Side chains at the interface of a minibinder and a diguanylate cyclase

A phenylalanine near the C-terminus of the target was the most distinctive residue of the site, with side chains from two binder helices gathered around its ring. The target was a diguanylate cyclase from Gammaproteobacteria, and the binder was a 75-residue minibinder. All structures and binding outcomes here were computed predictions, with nothing measured.

Target sequence: MIACACSDQDWGPHTNMSTTEHSPSTATGSQTELEFLRLRVKELEKEIKSLNELVRTDGLTGLYNQRYFREALHRECERTQRSGDDFCLVLVDLDHFKKVNDHWGHEAGNIALKRTAKLIRATIRPTDLPCRYGGEEFAILLPGTPLMISVQVAERIRSTIAGAVIVIDDKTLTLTASFGVCAFQRNSTLSQDQLVETADKQLYQAKREGRNRVCYEPAKSHTRQQVSQSEKDMLSDLFGNKSD

Starting binder: NREARRLRRIFRPQLMVTLAQVDRGEVSPPGLVVFVQMRLEPIIRAHPSFGRRVAPFRRFARRVGLTVRLPGDDQ

That phenylalanine was F239. Residues numbered above 100 belong to the target, and the rest to the binder. Each mutant was compared with the parent, meaning the best design up to that point, and its replacements were kept only if it became the new parent.

The mutant combining R12K, L15K, V34T and E41M was predicted to bind far less strongly. No reliable complex emerged. In the parent, R12 and L15 had touched F239, V34 had rested on the target helix bearing Q152 and R156, and E41 had paired with R156. With all these disturbed together, no single cause could be assigned.

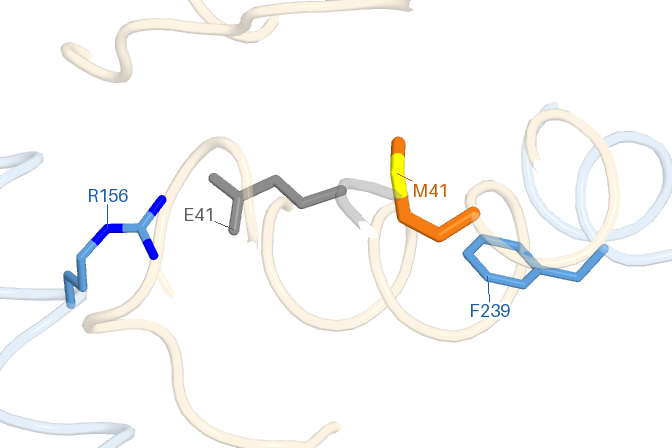
E41M laid onto the parent's pose near target R156 and F239, with the old side chain gray, the new one orange and target residues blue. Dashes in these pictures mark polar contacts in a single prediction; some don't hold up in repeat predictions, and the text doesn't count them.

The R12Y mutant kept about the same predicted affinity. In helix 1, the arginine had hydrogen-bonded to the target backbone at S236 and G240. Tyrosine gave up those bonds but lay against S236, F239 and G240, while new hydrogen bonds at binder R8 and T67 may have compensated.

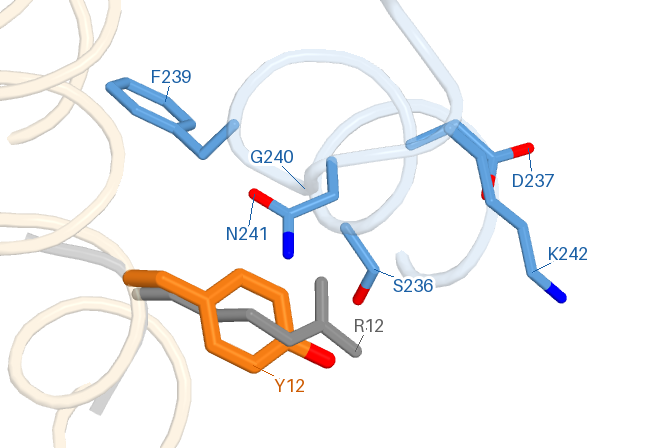
R12Y beside target S236, F239 and G240.

Predicted affinity after R12Q was also essentially unchanged. Glutamine retained the F239 contact and the bond to G240, suggesting that position 12 did not need a positive charge.

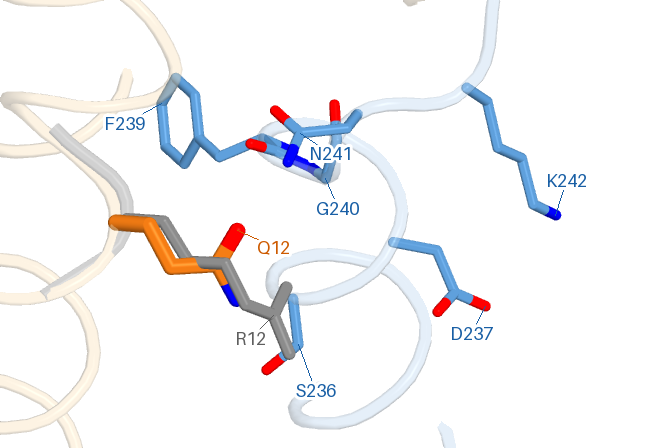
R12Q beside target S236, F239 and G240.

Versus the parent, R8Q was predicted to bind about equally well. Glutamine, also in helix 1, still touched F239 and hydrogen-bonded to the L238 backbone. The arginine's salt bridge to D244 disappeared and had apparently contributed little.

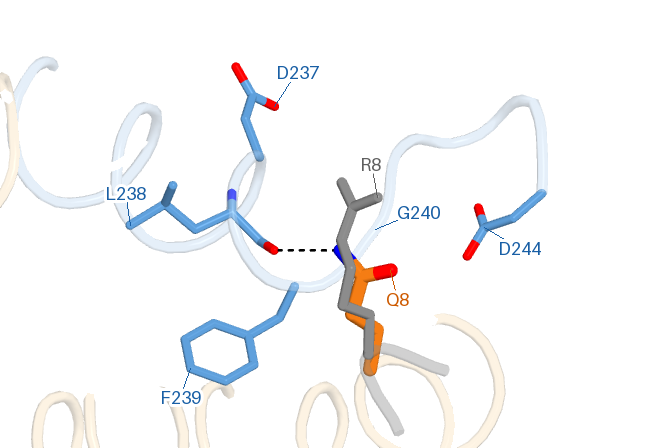
R8Q with target L238, F239 and D244.

Carrying L15K and D23G, the binder was expected to bind much worse, and it found no dependable pose. Lysine put a charge where leucine had met the nonpolar L235 and F239. Glycine removed a salt bridge to K232 and may have loosened helix 1. Both L15K mutants fared badly, which cast suspicion on that replacement without isolating it.

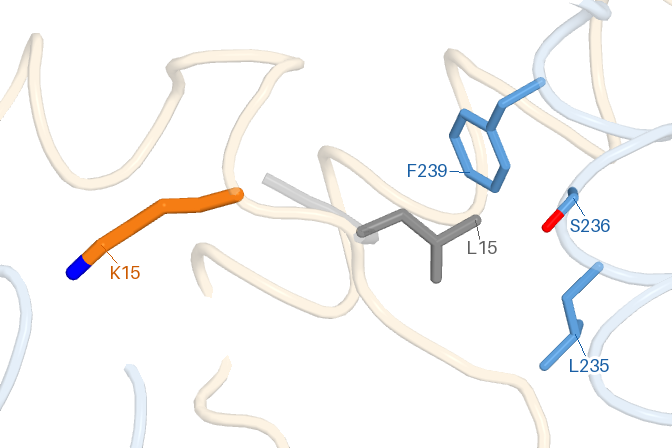
L15K laid onto the parent's pose near target L235 and F239.

Together, P29V and R45A raised predicted binding, and this mutant became the parent. Proline in helix 2 had touched V227, whereas valine reached Q225 as well. Position 45 had no stable contact in either form. Binder R8 gained a bond to the D237 backbone, while V22 and L32 left V227, so the benefit could not be traced to one contact.

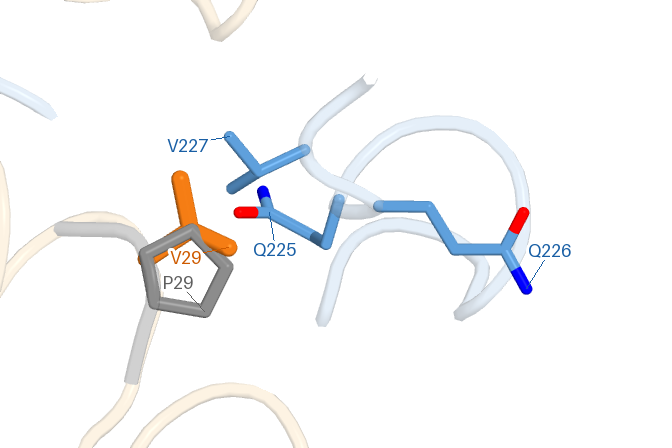
P29V against target Q225, Q226 and V227.

The F60H mutant was computed to bind far less strongly, with no trustworthy complex to inspect. The phenylalanine in helix 3 had covered V227, E231 and M234. A smaller, more polar ring presumably suited this largely nonpolar patch poorly.

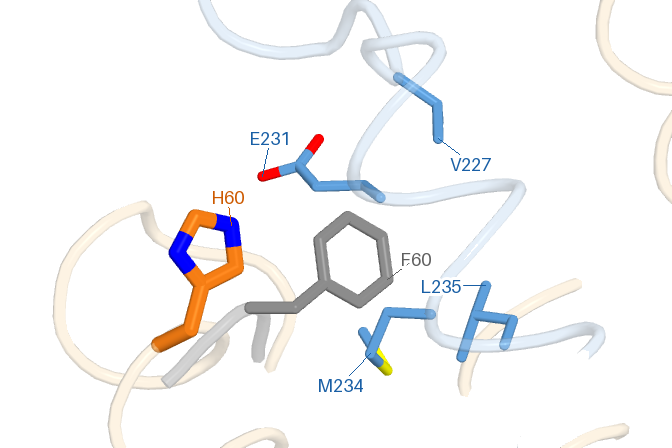
F60H laid onto the parent's pose near target V227, E231 and M234.

The mutant with V29M and P30M lost predicted affinity. M29 added Q226 to its contacts, and M30 touched E155 as well as the proline's partner, V151. Wider contact did not explain the loss, though two flexible side chains may have been costly to hold still.

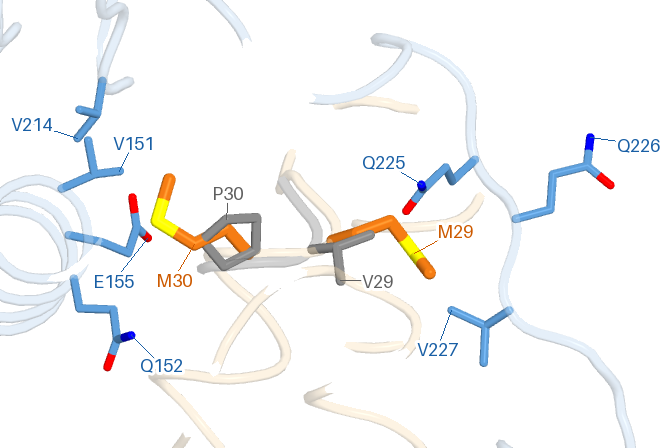
P30M and V29M with target V151, E155 and Q225 to V227.

Predicted affinity after E41R and F50Y was greatly reduced. In helix 2, a salt bridge to R156 gave way to two neighboring positive charges. In helix 3, tyrosine hydrogen-bonded to the backbone of L238, against which phenylalanine had packed, and binder R8 lost its bonds to D237 and L238. Either repulsion or this rearrangement could have been responsible.

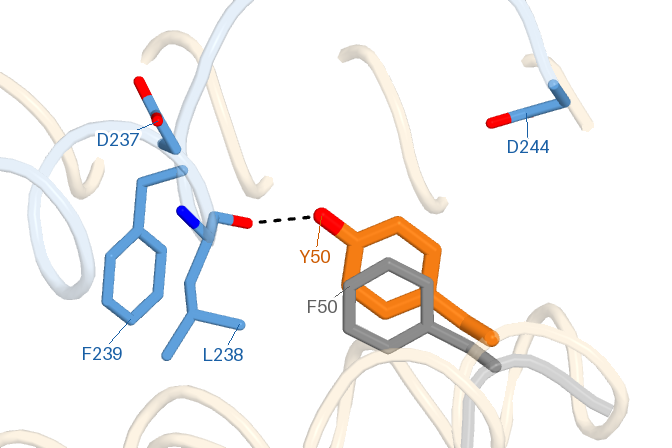
F50Y near target D237, L238 and F239.

Versus the parent, T67R was predicted to bind better, and it was carried forward. This loop residue kept its backbone hydrogen bond to Q152 and gained contact with I149. The long hydrocarbon portion of arginine plausibly supplied useful packing in this parent.

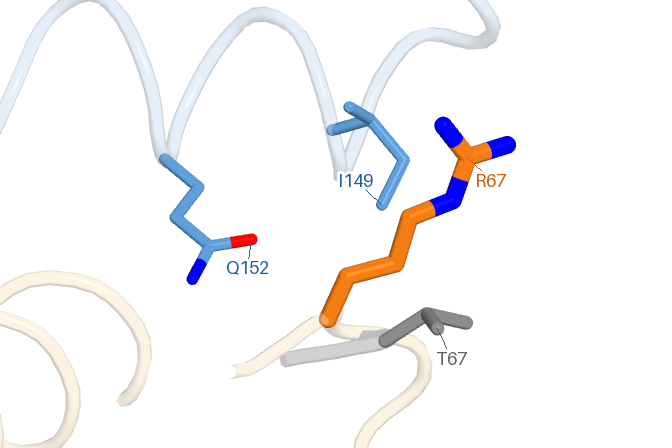
T67R beside target I149 and Q152.

Carrying G31A and L32M in helix 2, the binder was expected to bind worse. Alanine pressed against E155, which glycine had only grazed, and methionine kept the leucine's contact with L235. Binder P30 lost contact with M148, hinting that added bulk had shifted the helix.

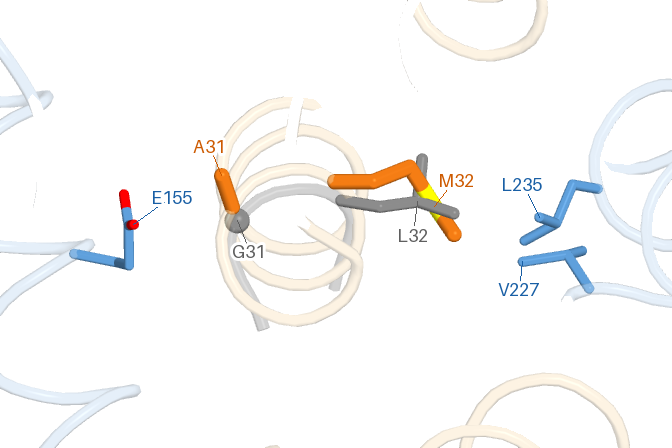
L32M and G31A near target E155, V227 and L235.

R24W lowered predicted binding sharply. The arginine in helix 1 had made no lasting target contact, and the mutant had no reliable pose, so the contacts offered no explanation.

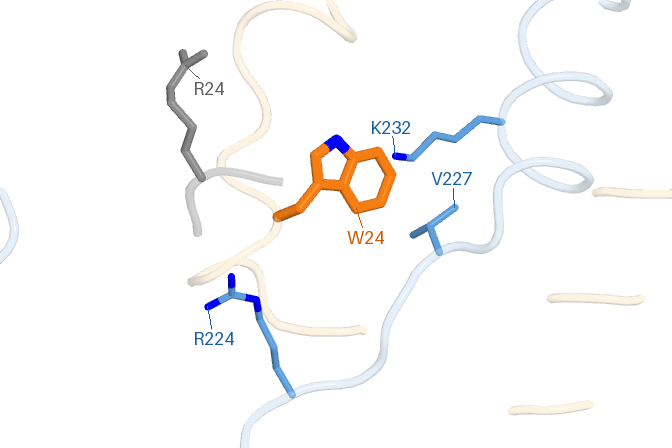
R24W laid onto the parent's pose near target R224, V227 and K232.

The V33I mutant was predicted to bind less strongly. Valine in helix 2 had just brushed Q152, and isoleucine made no consistent contact. Binder Q37 gained a bond to Q152 and F57 traded L238 for M234, while P30 left M148. The extra carbon may have acted indirectly, by altering how the helices sat.

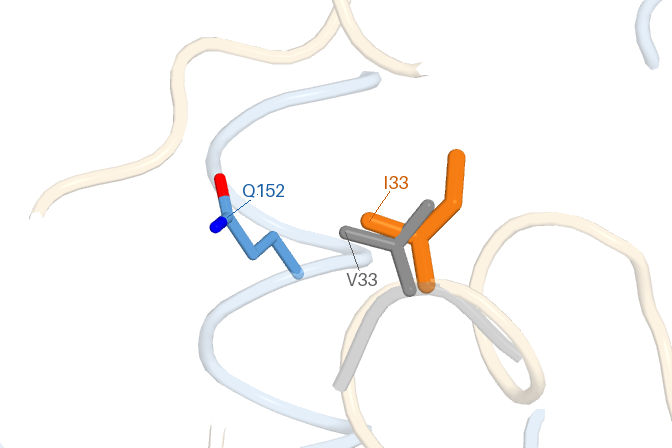
V33I near target Q152.

The mutant with V27I, Q37E, M38N and A55E gained predicted affinity and became the parent. In helix 2, Q37 had only skimmed Q152 and R156, whereas E37 hydrogen-bonded to the first and formed a salt bridge with the second, as E41 lost its own. N38 exchanged methionine's packing on R156 and S159 for a hydrogen bond to S159. Binder R67 gained a backbone bond to R156, although R67 and R69 now lay near positive target residues. Positions 27 and 55 made no stable contact. The polar pairings were a plausible source of the gain, but none was tested alone.

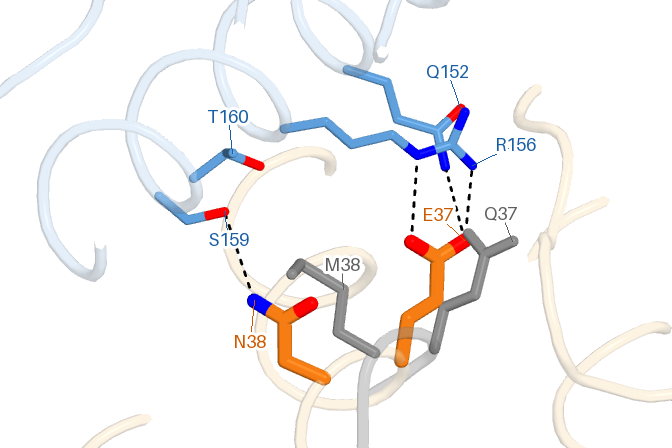
M38N and Q37E facing target Q152, R156 and S159.

Predicted affinity after F11Y, H47D, R67V and R69S was about unchanged. Y11 still lay against F239, and position 47 stayed off the target. V67 kept the backbone bonds to Q152 and R156 but lost I149, and S69 scarcely reached R156. Binder E37 and V64 each lost a hydrogen bond. Relief of the loop's repulsion with R125 and R156 may have offset these losses.

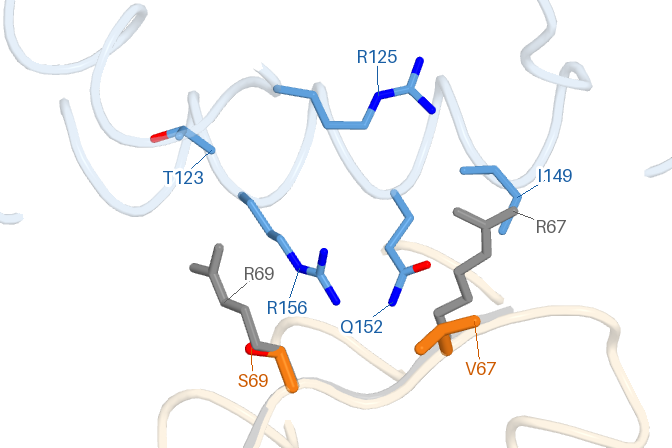
R67V and R69S near target R125, I149, Q152 and R156.

Versus the parent, R9W was predicted to bind about equally well. Arginine in helix 1 had hardly reached F239, and tryptophan settled against N241. Contact with this target loop apparently added little.

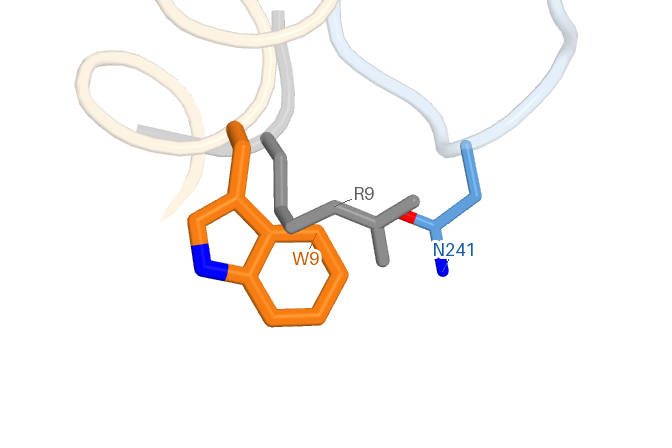
R9W beside target N241.

Carrying V34S, the binder was expected to bind much worse. Valine had nestled against Q152, E155 and R156, while serine only grazed R156. Binder E37, N38 and R67 each lost a hydrogen bond, though R12 gained one. The valine's nonpolar bulk seemed to seat helix 2 so that the surrounding polar pairs could form.

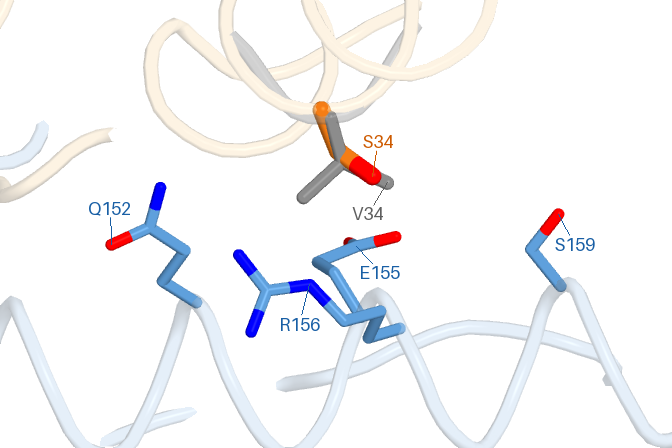
V34S with target Q152, E155, R156 and S159.

Together, L19Q, P30K, V33S and F60N lowered predicted binding severely and left no credible pose. Polar side chains replaced L19 against K232, P30 against M148, V151 and Q152, V33 near Q152, and F60 over V227, E231 and M234. The result agreed with F60H, but could not be pinned on one position.

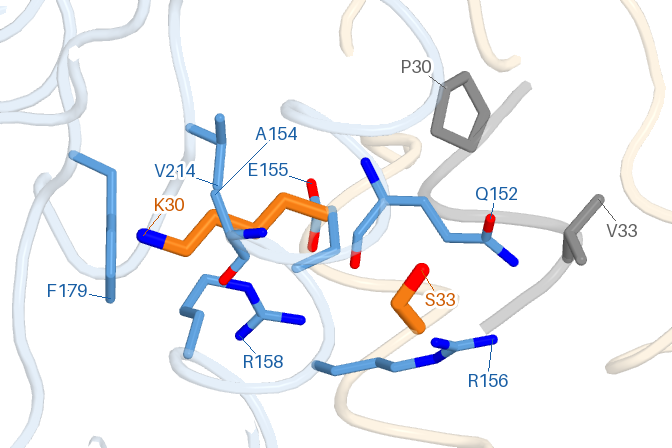
P30K and V33S laid onto the parent's pose near target Q152, E155 and R156.

The best design overall carried V27I, P29V, Q37E, M38N, R45A, A55E and T67R. It was predicted to bind far better than the start, with a confidently modelled interface.

Final binder: NREARRLRRIFRPQLMVTLAQVDRGEISVPGLVVFVENRLEPIIAAHPSFGRRVEPFRRFARRVGLRVRLPGDDQ

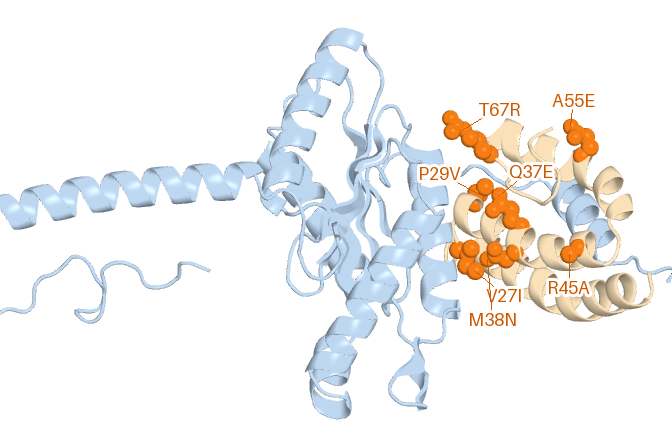
The final complex, with the target pale blue, the binder pale orange and the side chains that differ from the start as orange spheres.

The predictions favored a nonpolar surface against the target's C-terminal helix. Binder F11, L15, V36, L40 and I43 surrounded F239, F50 and F57 met L238 and L235, and F60 covered V227 and M234. Of these, only F60 was changed alone, and its result favored a large nonpolar ring. Nearby positions 8, 9 and 12 tolerated the replacements made singly.

On the target helix bearing Q152 and R156, the predictions favored valine at binder position 34. The best design flanked it with an acid at 37, a short hydrogen-bonding side chain at 38, and backbone bonds from 67, where arginine outperformed threonine. The predictions argued against polar side chains at 34 and 60, tryptophan at 24, and extra bulk across 29 to 33. Less certainly, since they came only in combinations, they also disfavored lysine at 15, arginine at 41 and tyrosine at 50.